User: The target is a carboxymuconolactone decarboxylase-like domain-containing protein from Mycobacteriales.

Target sequence: MPAQRVRIDKTTPQVYRKLIAVSAEVAAAAEAIGLSRSLVELVNLRCSQLNGCAYCMDLHAQLGRSAGLSTQQIDVIAGWRDAPDLFDDVEQAALEIAELVTELPAHDAADLAYDRATDILDTEQTSVLIWAAVTINAFNRMSIVSGYRPRPGRSPRKAAAPFAKDANG

Starting minibinder: DDENAPDKQILKEALVELKAAKKAYKAAVKSGKESKKKVRKLRFNVMTAKYAVKMNIVRLRVLGDTGGDKFLPALN

A model of the two together, with the target as the first chain:
């Protein structure tokens, strides 16, 4: 645990509050055009995974399940290209956007990814999902550099689950 | 030593906004005098405010603070 990291959200909270407000606006824009919260959480989770933000993965897996993502979808999201029966066309397009925005591949690959996504998504959907990806990338960077990590505890690994105590005590 | 005080304040503000959104929506429905478009917007504001509360409850939980969980019933 990086005990000496500056937590920029605590040290400069006025900036953090504005970033939170941006995420709230993205969520409101998504709802206004009928994008499901589960779709936005797919983007959040995939971006967080690509950036290696364990804290953000923990947060968005919980929000994703709450929004209707299945445990199976969350479990296999990193291999979504190899799981076409678990993600519908709109979900696959959103995952293309997440990867495009986060990885910023070379121009030819970027153009192909953009075209695959926009073959499915309309202009408003594309704009909102790109904003979602941009926004979560900012939170990923803030969290990683500030040294945030998920706390072990509330749902420990099965191997770490408490064992029944003997009745003789 | 509450390092999560800013996050608790954000949750408190989200809860205030949810209460205001619910009040406005319920008043519009009870009066029966608002347009369908206005009632849909007010209902949408409640949904948005619920999401903001939920997100901040889970943020605190991931930080190891379950004190926001008592507000989960407000999301129903």
């Amino acid at each position: 645990m990086p005990a000496q990291r500056v937590r920029i959200d605590k040290t400069t909270p006025q900036v953090y509050r504005k970033l939170i407000a941006v995420s709230a606006e993205v969520a409101a824009a998504a709802e206004a055009i009928g994008l499901s919260r589960s779709l936005v959480e797919l983007v959040n989770l995939r971006c967080s995974q690509l950036n290696g933000c364990a804290y953000c993965m923990d947060l968005h897996a919980q929000l994703g399940r709450s929004a209707g993502l299945s445990t199976q979808q969350i479990d296999v999201i990193a291999g979504w290209r190899d799981a076409p029966d678990l993600f519908d066309d709109v979900e696959q397009a959103a995952l293309e956007i997440a990867e495009l925005v986060t990885e910023l591949p070379a121009h030819d690959a970027a153009d192909l990814a953009y075209d695959r996504a926009t073959d499915i998504l309309d202009t408003e959907q594309t704009s909102v999902l790109i904003w979602a990806a941009v926004t979560i990338n900012a939170f990923n960077r803030m969290s990683i550099v500030s040294g945030y990590r998920p706390r072990p505890g509330r749902s420990p690994r099965k191997a770490a689950a408490p064992f029944a105590k003997d009745a003789n005590g | 030593d509450d390092e999560n005080a800013p996050d608790k304040q954000i949750l408190k503000e989200a809860l205030v906004e949810l209460k205001a959104a619910k009040k406005a929506y319920k008043a519009a429905v009870k009066s029966g005098k608002e347009s369908k478009k206005k009632v849909r917007k007010l209902r949408f504001n409640v949904m948005t405010a619920k999401y903001a509360v939920k997100m901040n409850i889970v943020r605190l939980r991931v930080l190891g603070d379950t004190g926001g969980d008592k507000f989960l019933p407000a999301l129903n």

Model: Every structure and effect on binding described here is computed rather than measured.

User: Binder E13, in helix 1, forms a salt bridge with target R17. What does E13I do?

Model: It is predicted to be tolerated, with no gain, so the parent sequence stays. I13 cannot be placed reliably, but the result suggests that the salt bridge is dispensable.

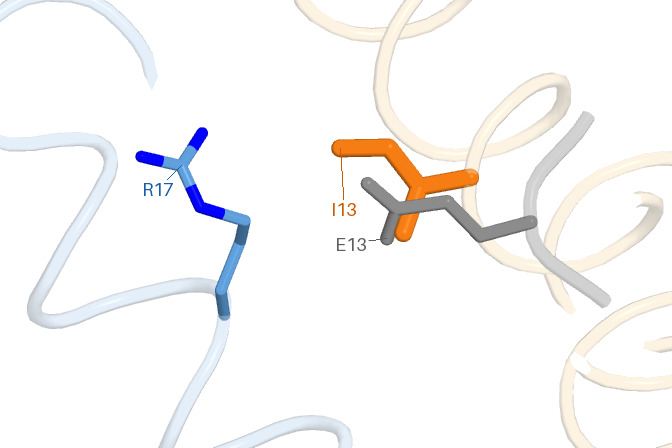
E13I beside target R17, with the old side chain gray, the new one orange and the target blue. Throughout, dashed lines are the polar contacts of just the one model drawn; a bond that most other predictions lack is treated as absent in the text.

User: In helix 2, V58 rests against target L59, Q62 and L63. What about V58I?

Model: Predicted binding is about the same, and V58 stays. Isoleucine meets the same three residues, so its extra carbon seems to add little.

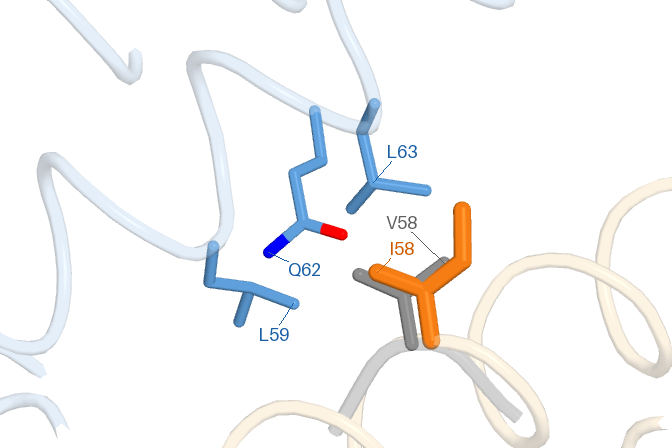
V58I with target L59, Q62 and L63.

User: P6V replaces a helix 1 proline lying against target K10. How does it fare?

Model: This variant is predicted to bind more tightly and becomes the parent sequence. V6 meets target P13 and Y16, while binder I10 gains contact with target R17. Better nonpolar packing may help, as may restoring the backbone NH that proline lacks.

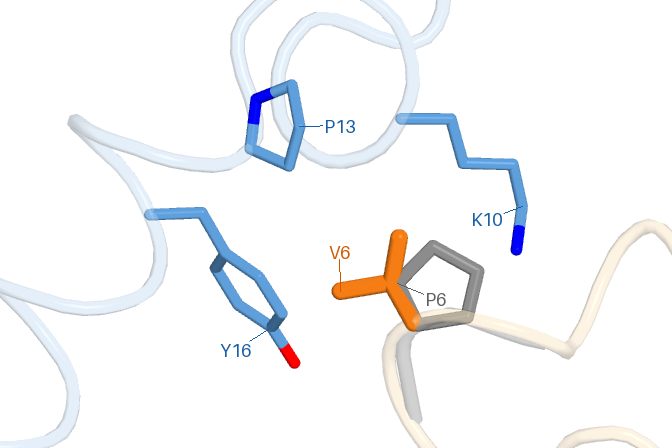
P6V with target K10, P13 and Y16.

User: What about M47K with V58M? M47 grazes target E31, and V58 sits against target L59, Q62 and L63.

Model: The pair comes out level in the prediction and is not kept. K47 forms a salt bridge with E31, and binder L63 gains a backbone hydrogen bond to target R151. However, M58 loses L59, and binder R61 loses its hydrogen bond to Q62, so gains and losses may cancel.

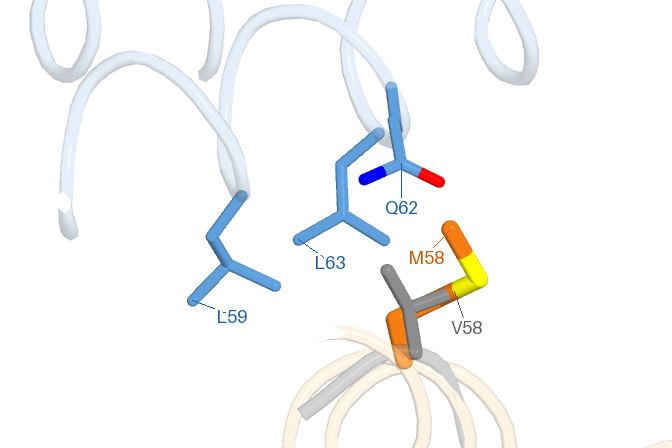
V58M with target L59, Q62 and L63.

User: I10 lies against target Y16, R17 and I20, while the binder's loop residue G64 brushes target R151. What happens with I10V plus G64V?

Model: The modelled interaction gets much weaker, and both mutations are dropped. Neither valine has a dependable position. Shortening I10 might cost packing, and replacing glycine might strain the loop, but their effects cannot be separated.

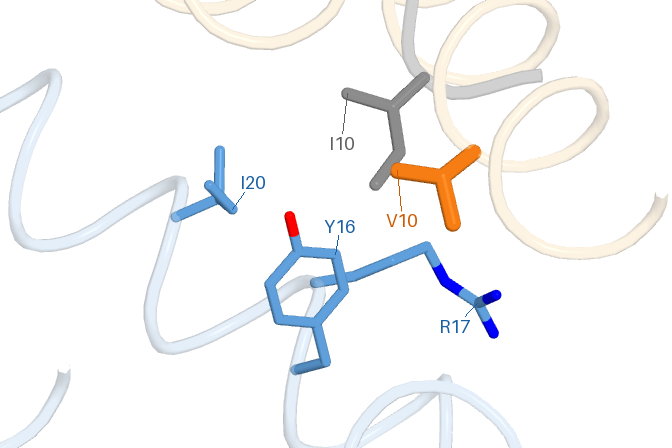
I10V with target Y16, R17 and I20.

User: And I10Q alone, at that same patch of target Y16, R17 and I20?

Model: It is predicted to bind more weakly, so I10 remains. The glutamine's placement is uncertain, though a polar amide plausibly suits this largely hydrophobic patch less well.

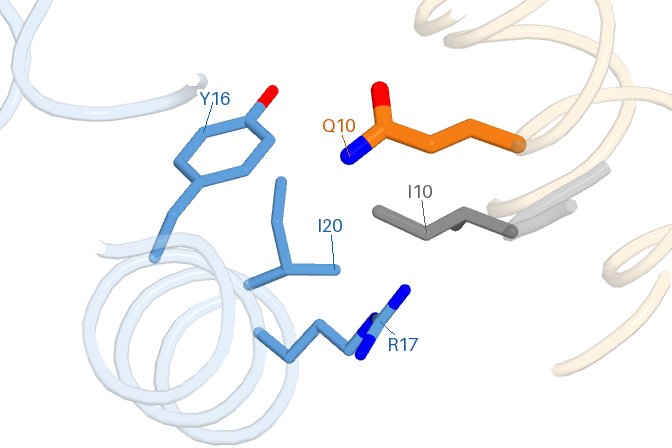
I10Q with target Y16, R17 and I20.

User: T48, in helix 2, touches target A28. How does T48A compare?

Model: It comes out ahead in the prediction and is carried forward. A48 meets target A24, binder F44 gains target E25 and A29, and binder Y51 gains target S23. Elsewhere, binder E3 loses its salt bridge to target R7, and V6 leaves target P13 and Y16. A small, helix-friendly residue probably lets helix 2 settle against this alanine-rich surface.

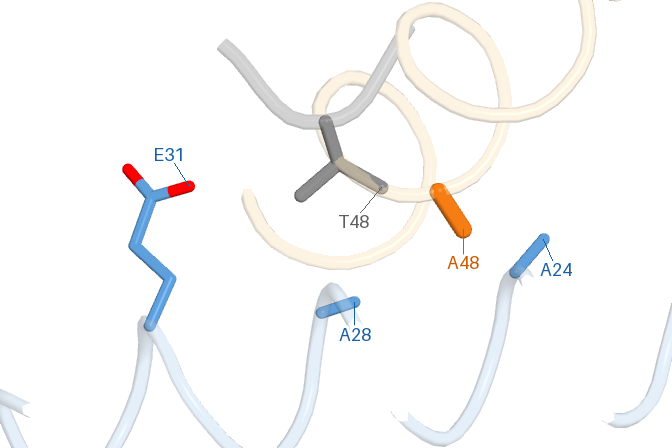
T48A with target A24, A28 and E31.

User: Further along helix 2, K54 hydrogen-bonds to target S66. What does K54L do?

Model: The modelled interaction gets stronger, and L54 joins the parent sequence. It lies against target L63, and binder E3 regains its salt bridge with target R7. Covering a leucine may be worth more than the lysine's hydrogen bond.

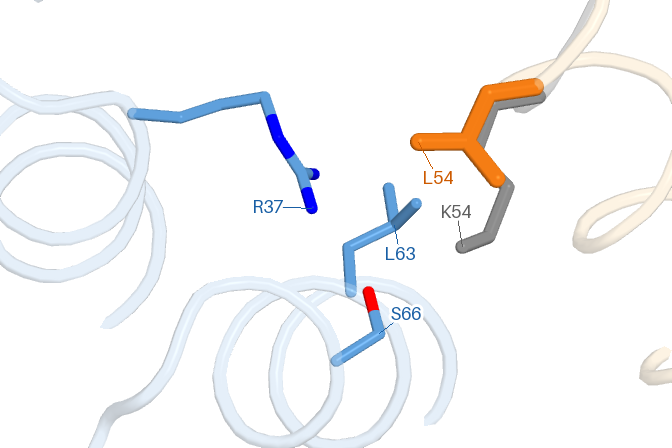
K54L with target R37, L63 and S66.

User: Binder M55 rests on target I20. What about M55E?

Model: That mutation is predicted to be severely damaging and is discarded. E55 only skims target S23, L59, H60 and L63, while binder F44 trades target E25, A28 and A29 for A32. The likely cost is a charge in mostly nonpolar surroundings, together with the lost packing on I20.

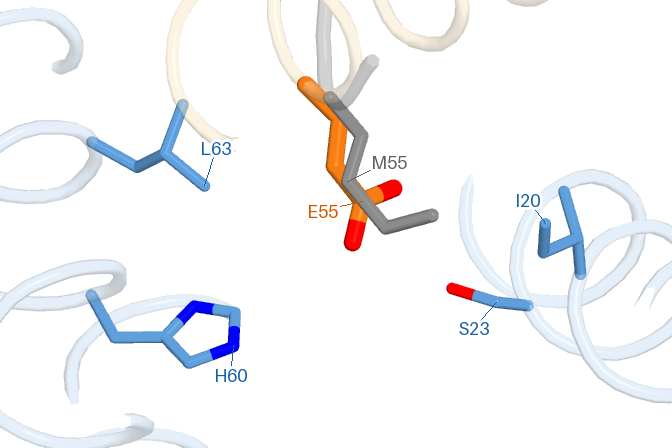
M55E with target I20, S23, H60 and L63.

User: V6 now leans on target K10. How does V6D fare?

Model: It falls far behind in the prediction, so V6 stays. Despite their opposite charges, D6 hardly reaches K10, and binder I10 loses target I20. Aspartate offers little nonpolar surface and may be repelled by nearby target D9.

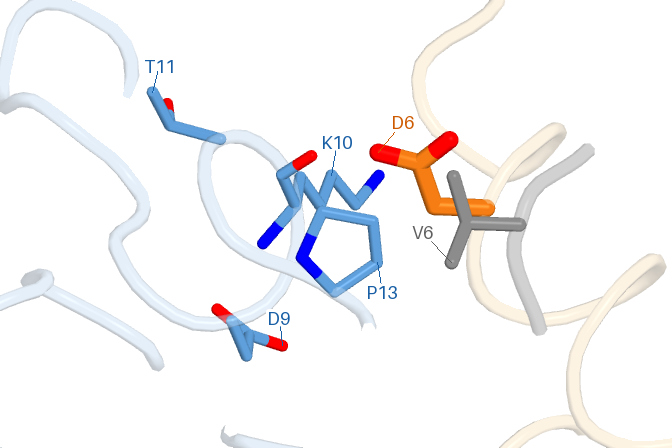
V6D with target D9, K10, T11 and P13.

User: N56, in helix 2, makes glancing contact with target I20. What does N56L change?

Model: It is predicted to be advantageous and is kept. L56 only brushes target Y16 and I20, while binder D7 gains a hydrogen bond to Y16. The direct contacts explain little; leucine may help by favoring the helix.

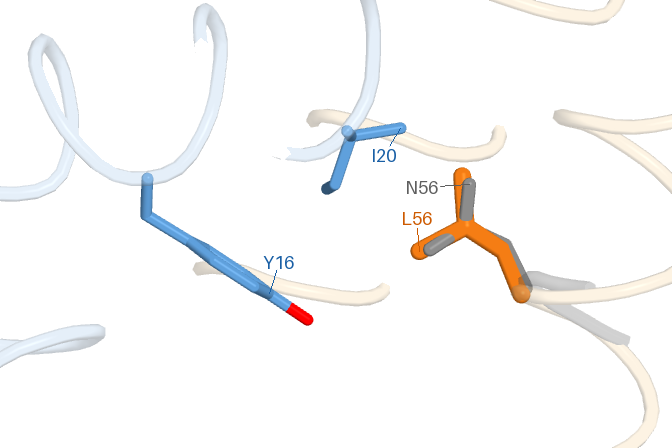
N56L with target Y16 and I20.

User: Near the end of helix 2, V62 contacts target Y55, D58 and L59. What about V62Y?

Model: Predicted binding hardly changes, and V62 remains. Tyrosine keeps those partners, reaches target R154 and hydrogen-bonds to target Q62. Binder V6, D7 and I10 all lose contacts, which may offset the additions.

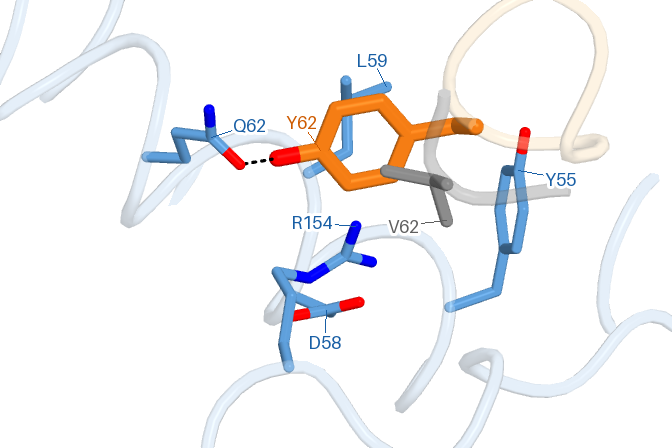
V62Y with target Y55, D58, L59, Q62 and R154.

User: Returning to binder E13 and its salt bridge with target R17, what does E13F do?

Model: This variant is predicted to bind more weakly and is set aside. F13 lies against R17, but binder D7, I10 and R43 lose their respective contacts with target Y16, I20 and E31. Since isoleucine is tolerated in an earlier parent sequence, the ring's bulk is a likelier cause than the missing charge.

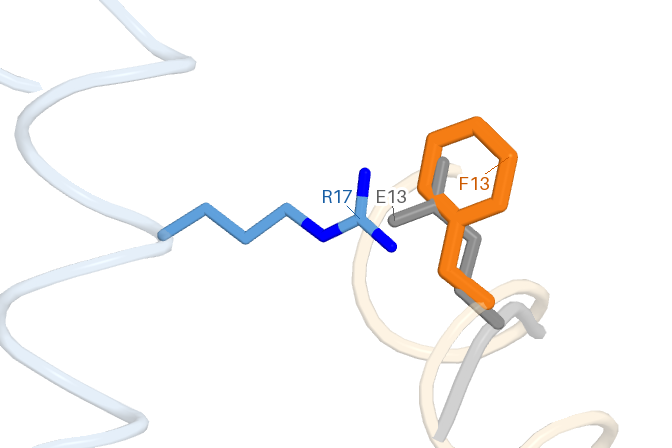
E13F with target R17.

User: F44, in helix 2, covers target E25, A28 and A29. How does F44H compare?

Model: The modelled interaction holds steady, and F44 stays. Histidine keeps E25 and A28, and a new hydrogen bond to E25 perhaps makes up for losing A29.

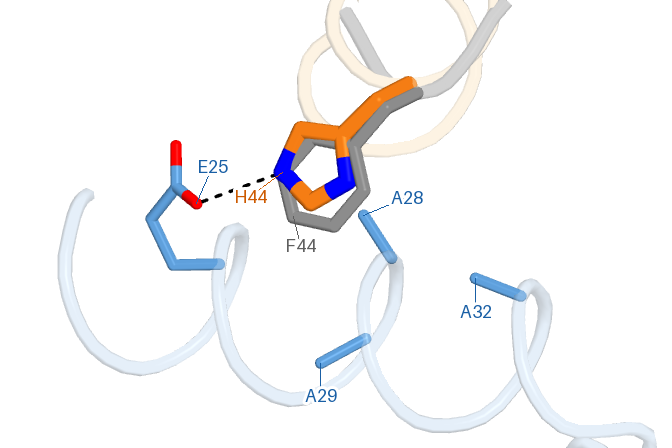
F44H with target E25, A28, A29 and A32.

User: Q9, in helix 1, just reaches target R17. What about Q9N?

Model: It is predicted to be neutral, leaving the parent sequence unchanged. N9 is equally peripheral, which probably explains the result, although binder Y51 gains a hydrogen bond to target E41.

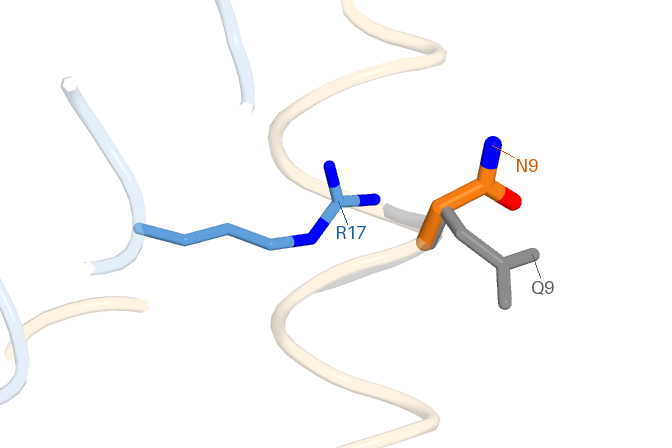
Q9N with target R17.

User: M47 now rests on target A28 and E31, and M55 on target I20. What happens with M47A plus M55F?

Model: The variant is predicted to bind more tightly, and both mutations are kept. F55 spans target I20 and L59, A47 retains only A28, and binder R43 loses its salt bridge with E31. The ring may fill the hydrophobic patch better, and alanine may suit the close approach of the helices, but neither can be credited alone.

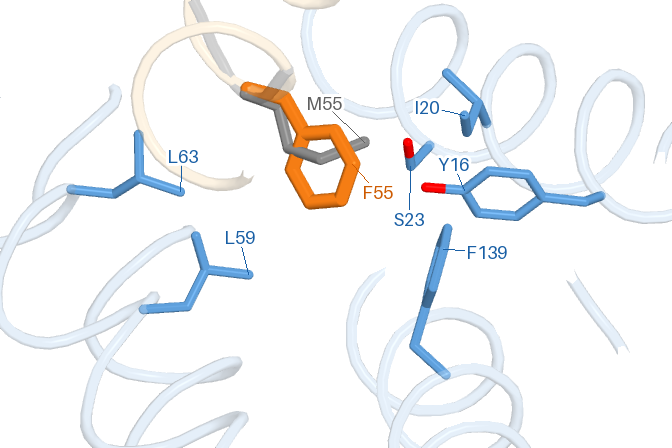
M55F with target Y16, I20, S23, L59, L63 and F139.

User: And F44W, where phenylalanine covers target E25, A28 and A29?

Model: It comes out about even in the prediction and is not adopted. Tryptophan hydrogen-bonds to E25 and lies across target A28, A29 and A32. As histidine is also tolerated, this surface seems to accept rings of various sizes.

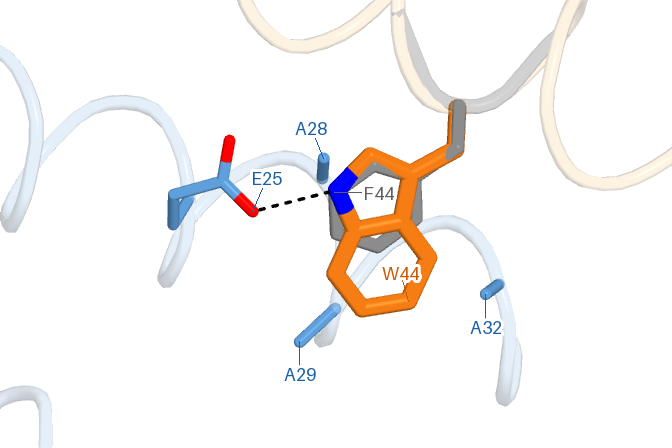
F44W with target E25, A28, A29 and A32.

User: Which design ranks best overall?

Model: The one carrying P6V, M47A, T48A, K54L, M55F and N56L. It is predicted to bind far more tightly than the start, with a confidently modelled interface.

Its sequence: DDENAVDKQILKEALVELKAAKKAYKAAVKSGKESKKKVRKLRFNVAAAKYAVLFLIVRLRVLGDTGGDKFLPALN

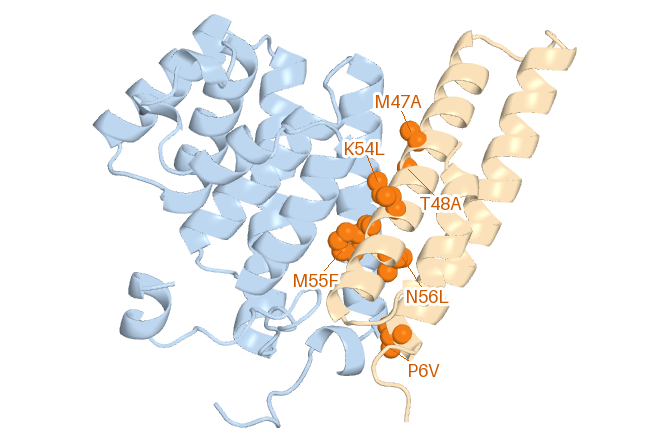
The final complex, with the target pale blue, the binder pale orange and side chains that differ from the start as orange spheres.

User: What does this target want from a binder?

Model: The predictions favor nonpolar packing from both helices. In helix 1, binder V6 and I10 cover target K10, P13, Y16, R17 and I20. In helix 2, hydrophobic L54, F55, V58 and V62 cover target I20, Y55, L59 and L63, with leucine also preferred over asparagine at binder position 56. Facing the target's alanine-rich stretch, a small residue is favored at 48, alongside binder A47, Y51 and a ring at 44.

Polar contacts accompany this core: binder E3, D7 and R59 form salt bridges with target R7, K10 and D9, respectively, though no mutation tests them directly.

The predictions argue against acidic residues at binder positions 6 and 55, glutamine at 10, phenylalanine at 13, and I10V combined with G64V. Extra bulk at 44, 58 or 62 brings no predicted gain, even where it adds contacts.